# A minibinder on the helical face of a bacterial glycosyltransferase

The binder covered a largely hydrophobic surface of a bacterial glycosyltransferase, where helical stretches displayed aromatic and aliphatic side chains among a few polar ones. The binder itself had 82 residues in four helices. All structures were modeled, and every effect on binding is a prediction drawn from them rather than a measurement.

Target sequence: MEADIILRKVDKAPTEDAQTEASASAQNKKLSSVSVVFPAYNEETNIEMTVLKAIGAFKKHFETVEIIVVNDGSSDGTRDILERLRQEHEEVRPIHHVQNKGYGGAVRTGLKSGRGDFIFFSDSDGQFDLEEVDLLLRHINDYDIVVGYRAQRADPWHRKLNAYCWGVLVRYLFGIRVRDIDCAFKIFRRDFIQSIRIEAEGAMINTEILAQAGMMHCTIKQVPVSHYPRLSGAATGANPLVIFKAFVELFNLYGKLKATGYKELQTKA

Starting binder, the first lead: GEERFDALEAFLNGQAERVKDQPKELAQVNIWKIFLKINRAASRGELNRDVVLELLAEFREQARIKDGDPVLPDIDRIARIL

The predicted pose of the binder on its target:
Amino acid sequence: MEADIILRKVDKAPTEDAQTEASASAQNKKLSSVSVVFPAYNEETNIEMTVLKAIGAFKKHFETVEIIVVNDGSSDGTRDILERLRQEHEEVRPIHHVQNKGYGGAVRTGLKSGRGDFIFFSDSDGQFDLEEVDLLLRHINDYDIVVGYRAQRADPWHRKLNAYCWGVLVRYLFGIRVRDIDCAFKIFRRDFIQSIRIEAEGAMINTEILAQAGMMHCTIKQVPVSHYPRLSGAATGANPLVIFKAFVELFNLYGKLKATGYKELQTKA
Amino acid sequence: GEERFDALEAFLNGQAERVKDQPKELAQVNIWKIFLKINRAASRGELNRDVVLELLAEFREQARIKDGDPVLPDIDRIARIL
């Protein structure tokens, strides 16, 4: 309880009111094109609804919408549902991995396969409200990257402490300030996605992408988005050894990216 | 800032007192204190090889990591990067 209060105060972001209002007035026209990316692994209960909601939500804002679902070697009905959706909806483009490559592998495949001028990515489990993409689009003309952050504060204290420590390390290693690095509700320009390496196979994928945005001096806007946790009864605290291994991976990423030269994006809209 | 690190440390000290008679739980709280020390050092620009090695030795002790554990080469790699 006390840790929740302390960590919540650290996460409080500056107000966005002036920037938001100016950006909103510029959004009367539809944007050109988007690739909406979902990783999927054993999501037979959620994937159809997620895809249909994505079509509806994104067609309001984009002239051309492509829905890429990366089936990461599912063993349930996910593949069959996606193939039916492809036949029923011209927007839907499933990509099937022969075997599971992990969350990062699935996200990488989807992001790199996107043909739209914009690339959006989210989870396929129905926990985000895809209509909230309009909150991100208000800022897309003013920033290189727009990311969501989860406003809900229901997490156990040790998870919140871990997120805080992670954010502090990422800020000092890579020079970025992102409140919720792992929030799967982000939109990028395709040229940014094509300019970076995406090699992480697991949860490090979000840190890897945003760290490179920081090294390229991309501007990042953060907006609050809704998230509806599927399970709130998982009371088991995170294993500190597992968390420690994630810190090892973070320093490995730092070493790899430090050795790589980056250029600022030259075709910023 | 330092005030937030101080507040989090005080919170963890309270957690440690709450579980002082539960060795497994106390070790977990002590491991979280080590992560907080790493972050404080990073925020001060003081995260160097010697500091990292000292904190990782404390972590190894609290987590009872044995010789030959697959995490040990990763620990050495962190020190080399710094």
């Amino acid at each position: 309880m006390e840790a929740d209060i302390i960590l919540r105060k650290v996460d409080k972001a500056p107000t966005e009111d002036a920037q938001t209002e100016a950006s909103a007035s510029a959004q009367n026209k539809k944007l050109s094109s988007v690739s909406v990316v979902f990783p999927a692994y054993n999501e037979e209960t959620n994937i159809e609804m997620t895809v249909l909601k994505a079509i509806g939500a994104f067609k309001k804002h984009f002239e051309t919408v492509e829905i890429i679902v990366v089936n990461d070697g599912s063993s349930d009905g996910t593949r069959d549902i996606l193939e039916r959706l492809r036949q029923e909806h011209e927007e839907v483009r499933p990509i099937h991995h022969v075997q599971n490559k992990g969350y990062g592998g699935a996200v990488r495949t989807g992001l790199k396969s996107g043909r739209g001028d914009f690339i959006f990515f989210s989870d396929s489990d129905g926990q985000f409200d895809l209509e909230e993409v309009d909150l991100l689009l208000r800022h897309i003309n003013d920033y290189d990257i727009v990311v969501g952050y989860r406003a809900q504060r229901a997490d156990p204290w040790h998870r919140k402490l871990n997120a805080y420590c992670w954010g502090v390390l990422v800020r000092y290693l890579f020079g970025i300030r992102v409140r919720d690095i792992d929030c799967a509700f982000k939109i990028f320009r395709r040229d940014f996605i094509q300019s970076i390496r995406i090699e992480a196979e697991g949860a490090m994928i979000n840190t890897e992408i945003l760290a490179q945005a920081g090294m390229m001096h991309c501007t990042i806007k953060q907006v609050p988005v809704s998230h509806y946790p599927r399970l709130s009864g998982a009371a088991t605290g995170a294993n500190p050894l597992v968390i420690f291994k994630a810190f090892v991976e973070l320093f490995n990423l730092y070493g790899k990216l430090k050795a790589t030269g980056y250029k600022e994006l030259q075709t910023k809209a | 800032g330092e005030e937030r690190f101080d507040a989090l440390e005080a919170f963890l000290n309270g957690q440690a007192e709450r579980v002082k008679d539960q060795p497994k739980e106390l070790a977990q709280v002590n491991i979280w204190k080590i992560f907080l020390k790493i972050n404080r050092a990073a925020s001060r620009g003081e995260l160097n090889r010697d500091v990292v090695l000292e904190l990782l030795a404390e972590f190894r002790e609290q987590a009872r990591i044995k010789d030959g554990d697959p995490v040990l080469p990763d620990i050495d790699r962190i020190a080399r990067i710094l």

Binder helix 1 lay against target Trp157, Leu161 and Tyr164, while helices 3 and 4 covered the stretch around target Phe244 and Phe251. Helix 2 reached both regions.

## The flanks of the interface

Trial 1 changed the binder by putting threonine in place of Ile75, a helix 4 residue resting on target Phe244. What followed for predicted binding was no net effect, so the starting design remained the current lead. Threonine still met Phe244, perhaps because it shares isoleucine's branched shape.

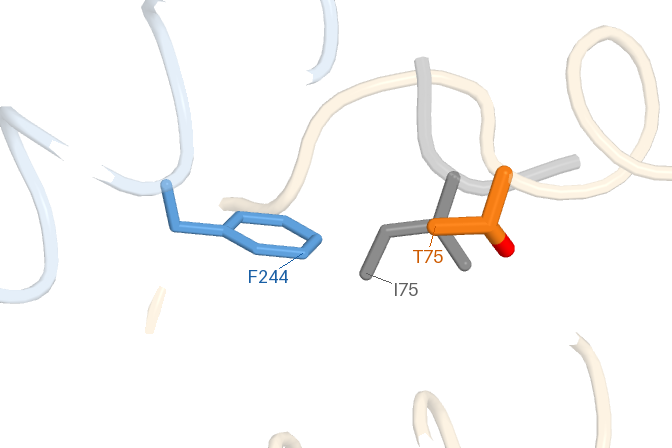
Threonine (orange) in place of binder Ile75 (gray), with target Phe244 (blue). Dashes in these pictures mark polar contacts in a single prediction; the description keeps to bonds found in a majority of the models.

Trial 2 put tryptophan in place of binder Arg4, which grazed target Tyr164 from helix 1. Introducing it was predicted to lower binding, and it was dropped. The variant could not be placed reliably, so crowding by the bulky ring is only a guess.

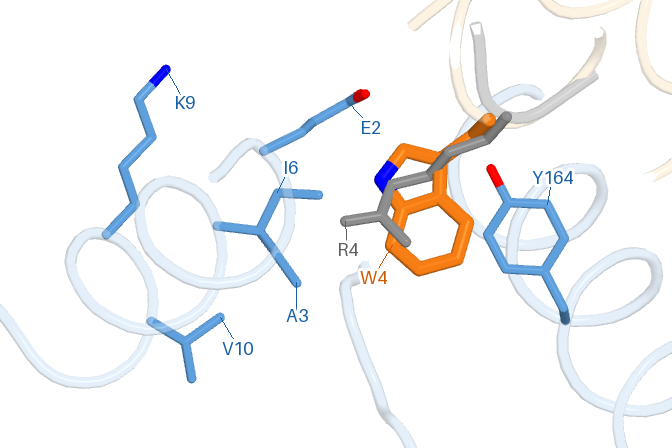
Tryptophan in place of binder Arg4, with target Ile6, Lys9, Val10 and Tyr164.

Trial 3 combined tyrosine in place of binder Phe11, which lay against target Trp157, with lysine in place of binder Arg77, which hydrogen-bonded to target Asn252. Assuming the binder acquired both, the complex was expected to be less stable, and neither was kept. No dependable pose emerged to show whether the added hydroxyl or the shorter basic side chain was responsible.

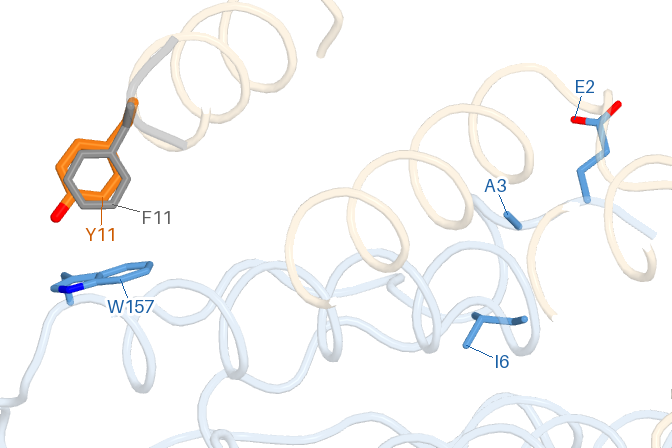
Tyrosine in place of binder Phe11, with target Glu2, Ala3, Ile6 and Trp157.

Trial 4 again put tyrosine in place of binder Phe11, now with phenylalanine in place of Gln28, a helix 2 residue touching target Pro240. Predicted binding deteriorated versus the current lead, which stayed. The pose was uncertain, and the shared tyrosine was a suspect without being isolated.

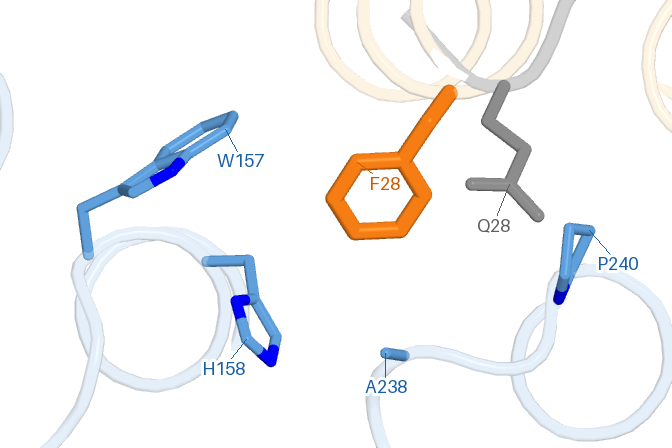
Phenylalanine in place of binder Gln28, with target Trp157, His158, Ala238 and Pro240.

## Helix 2 and its neighbors on helix 1

Trial 5 put phenylalanine in place of binder Ile31, which touched target Pro240, and isoleucine in place of binder Phe35, which touched target Ile243, Phe244 and Phe247. Carrying both, the binder formed a modeled interaction that about matched the current lead's, and the pair was set aside. Phe31 met target Pro240 and Ile243, while Ile35 met target Cys165 and Phe247. Bulk added at one position may have offset bulk lost at the other.

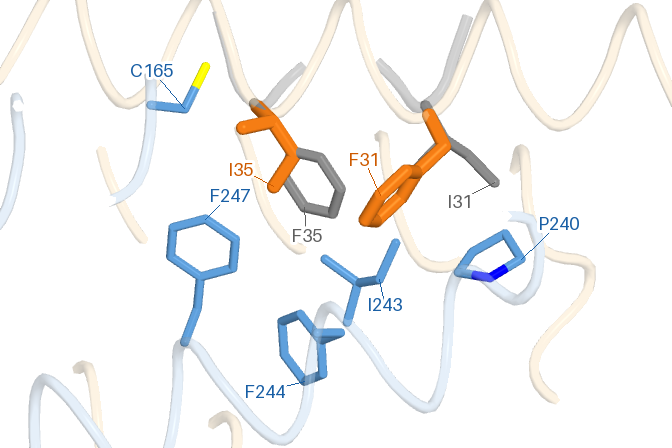
Phenylalanine in place of binder Ile31 and isoleucine in place of Phe35, with target Cys165, Pro240, Ile243, Phe244 and Phe247.

Trial 6 changed the binder with methionine in place of Gln28, beside target Pro240, and asparagine in place of Ile38, which only brushed target Leu169. What followed for predicted binding was impairment, and both were discarded. No trustworthy pose explained this, although a polar amide may suit that hydrophobic neighborhood poorly.

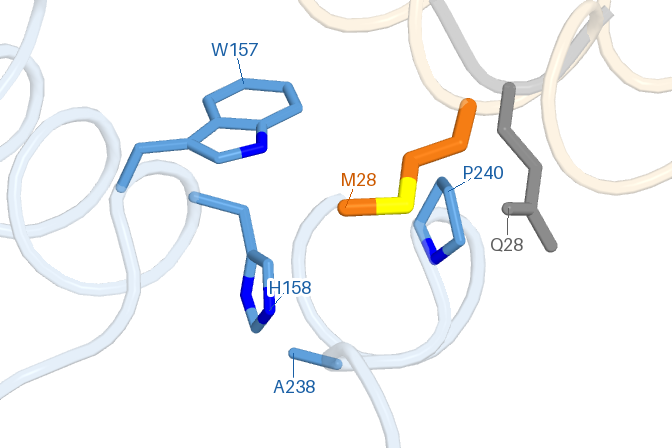
Methionine in place of binder Gln28, overlaid on the lead's pose, with target Trp157, His158, Ala238 and Pro240.

Trial 7 put isoleucine in place of binder Ser43, which had no lasting contact with the target. Introducing it was predicted to leave binding intact, and the lead stood. Ile43 reached target Tyr172, but binder Ile81 lost target Tyr254, so the changes may have canceled.

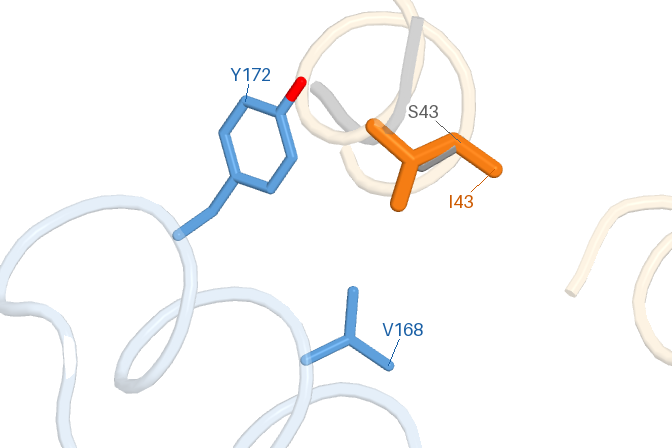
Isoleucine in place of binder Ser43, with target Val168 and Tyr172.

Trial 8 put glutamine in place of binder Arg4, at the fringe of target Tyr164. With this substitution, the complex was expected to be about as stable as before, and arginine was retained. Gln4 leaned on target Val10, and binder Phe5, Asn39 and Leu47 gained contacts without evident benefit. Position 4 seemed to accept a flexible polar side chain more readily than tryptophan.

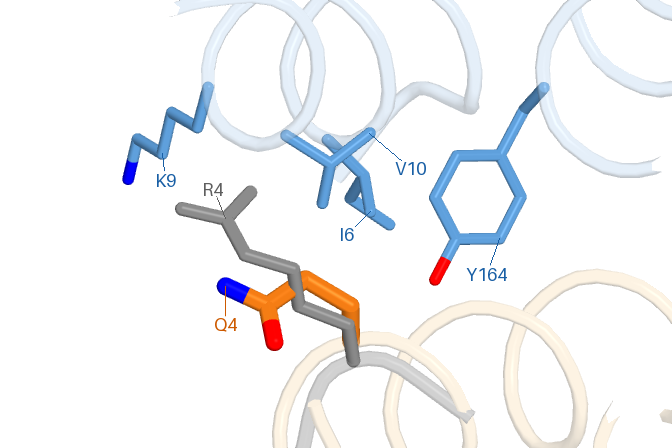
Glutamine in place of binder Arg4, with target Ile6, Lys9, Val10 and Tyr164.

Trial 9 paired tyrosine in place of binder Phe11, beside target Trp157, with isoleucine in place of binder Trp32, which nestled among target Trp157, His158, Leu161, Asn162 and Ile243. Computed binding deteriorated versus the current lead, and neither was adopted. The pose was unresolved. Isoleucine probably could not fill the indole's space, but every variant containing Tyr11 had fared worse, so the blame could not be assigned.

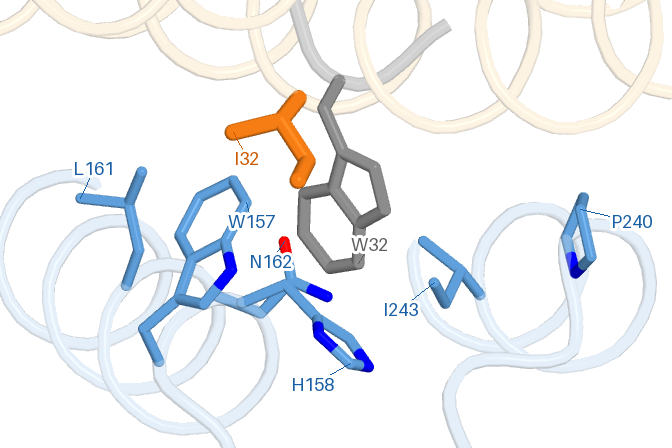
Isoleucine in place of binder Trp32, with target Trp157, His158, Leu161, Asn162 and Ile243.

## Around target Tyr164 and Phe244

Trial 10 put aspartate in place of binder Asn39, which touched target Cys165 and Val168 from helix 2, and valine in place of binder Ile75, on target Phe244. Carrying both, the binder formed a predicted interaction far stronger than that of the starting design, and it became the current lead.

Asp39 made a salt bridge with target Arg171, hydrogen-bonded to target Tyr164 and Tyr172, and stayed against Val168. Val75 had no persistent contact. The pose shifted, giving binder Trp32 a hydrogen bond to target Asn162 while helix 1 lost some packing. A carboxylate complements a positive charge flanked by hydroxyl donors, making aspartate the likelier cause, although this trial did not separate the substitutions.

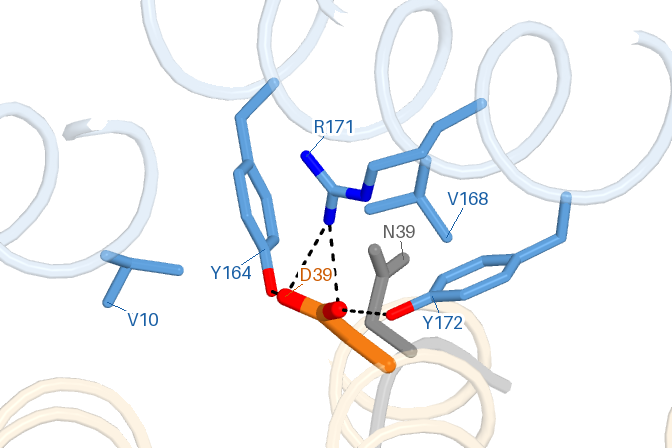
Aspartate in place of binder Asn39, the earlier binder overlaid on the new pose, with target Tyr164, Val168, Arg171 and Tyr172.

Trial 11 changed binder helix 3 with proline in place of Ala63, which touched target Phe244, and glutamate in place of Lys66, which skimmed target Pro240. No net effect on predicted binding followed, and neither was carried forward. Neither new residue held a target contact, and binder Asp67 lost target Phe244. Tolerance of both a proline and a charge reversal suggested that these positions contributed little.

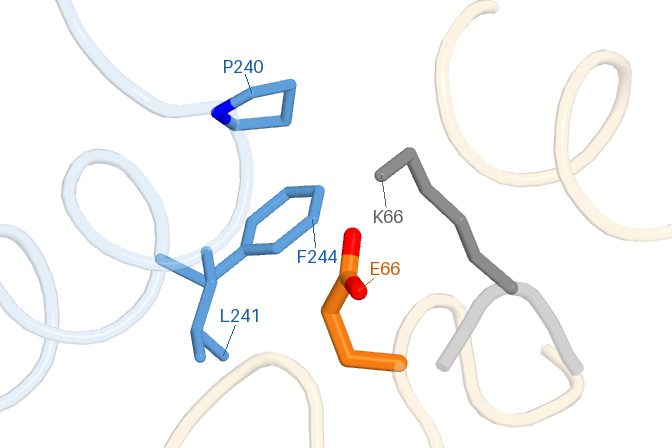
Glutamate in place of binder Lys66, the earlier binder overlaid on the new pose, with target Pro240, Leu241 and Phe244.

Trial 12 put glutamine in place of binder Arg4, now against target Lys9 and Val10, and asparagine in place of binder Asp39, the partner of target Tyr164, Arg171 and Tyr172. Introducing them was predicted to lower binding greatly, so the lead was kept. No reliable pose was obtained. Because Gln4 had been tolerated, albeit in the earlier pose, and Val75 was still present, losing the charge at position 39 was the likeliest cause.

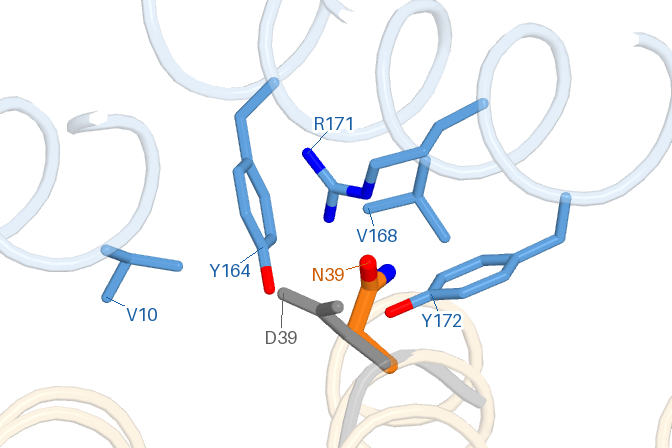
Asparagine in place of binder Asp39, overlaid on the lead's pose, with target Tyr164, Val168, Arg171 and Tyr172.

## The hydrophobic margins

Trial 13 put leucine in place of binder Ala7, against target Ile6, and tryptophan in place of binder Leu72, against target Val248. Assuming the binder acquired both, the complex was expected to be about as stable as before, and the lead was unchanged. Leu7 kept its partner, while Trp72 reached target Phe244 from helix 4. Binder Ala63 and Asp67 lost that ring, suggesting that packing was merely exchanged.

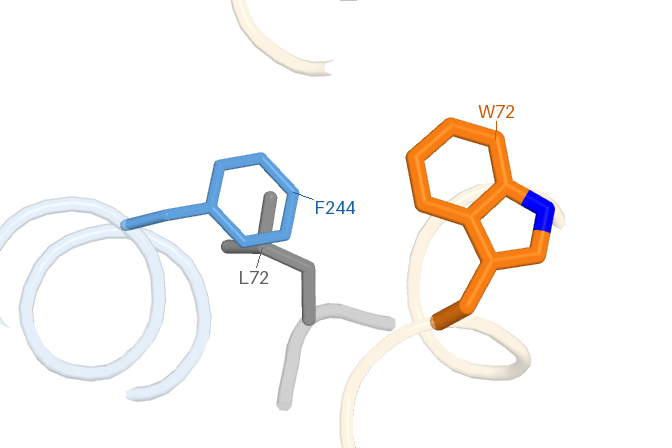
Tryptophan in place of binder Leu72, the earlier binder overlaid on the new pose, with target Phe244.

Trial 14 put valine in place of both binder Phe5, which lightly touched target Val10 and Tyr164, and binder Ile78, which rested on target Phe251. Predicted binding held steady versus the current lead, which was retained. Val5 still grazed Tyr164, and Val78 met target Val248 and Phe251. Despite some contacts lost elsewhere, smaller hydrophobic side chains apparently sufficed.

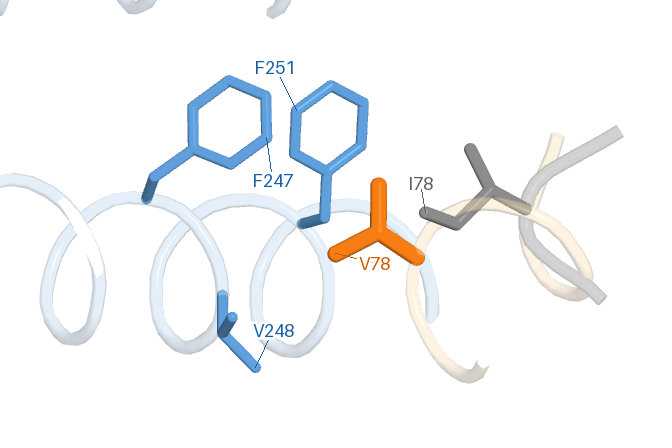
Valine in place of binder Ile78, the earlier binder overlaid on the new pose, with target Phe247, Val248 and Phe251.

Trial 15 put phenylalanine in place of binder Asp67, a helix 3 residue lying against target Phe244. Carrying it, the binder formed a predicted interaction stronger than the current lead's, and the substitution was kept. Phe67 covered target Pro240, Leu241 and Phe244. Binder Val71 and Asp74 also gained Phe244, while other helix 3 contacts lapsed. An aromatic ring probably suited this nonpolar patch better than a carboxylate, which is costly to remove from water.

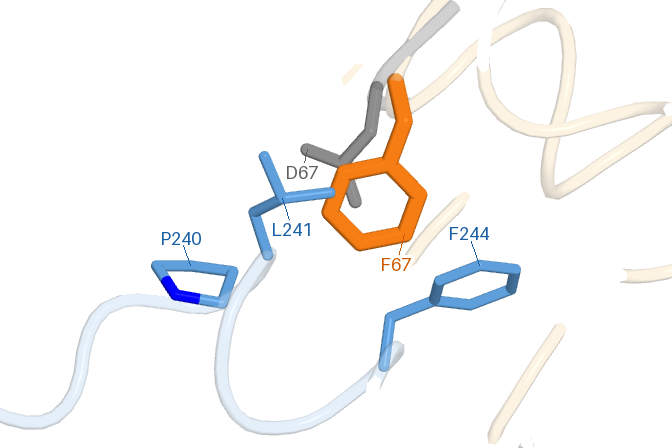
Phenylalanine in place of binder Asp67, with target Pro240, Leu241 and Phe244.

## The interface as a whole

The best design overall carried Asp39, Phe67 and Val75. Its predicted binding was far better than that of the starting design, and its interface was modeled with confidence.

Best binder: GEERFDALEAFLNGQAERVKDQPKELAQVNIWKIFLKIDRAASRGELNRDVVLELLAEFREQARIKFGDPVLPDVDRIARIL

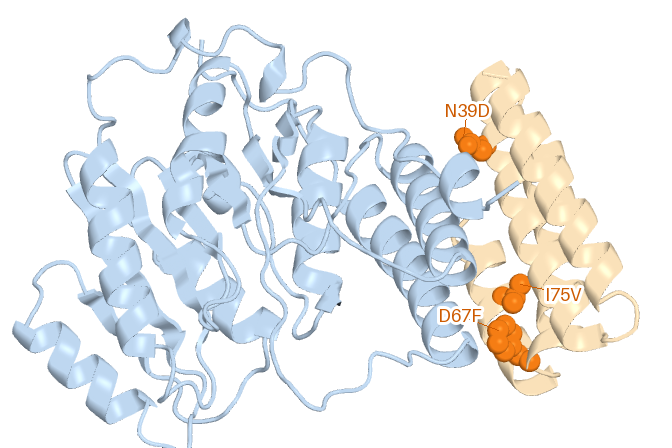
The whole complex, with the target pale blue, the binder pale orange, and binder Asp39, Phe67 and Val75 as orange spheres.

The predictions favored a carboxylate at binder position 39, facing target Tyr164, Arg171 and Tyr172, and a hydrophobic ring at position 67, facing target Pro240, Leu241 and Phe244. The favored model also kept binder Phe11 and Trp32 against target Trp157, binder Phe35 between the two target regions, and aliphatic residues at binder positions 78, 81 and 82 on target Phe251.

The predictions argued against tryptophan at binder position 4, aspartate at 67 and, most likely, a neutral amide at 39. Binder Tyr11, Phe28, Met28, Ile32, Asn38 and Lys77 also warranted caution, although each was tested only as part of a pair.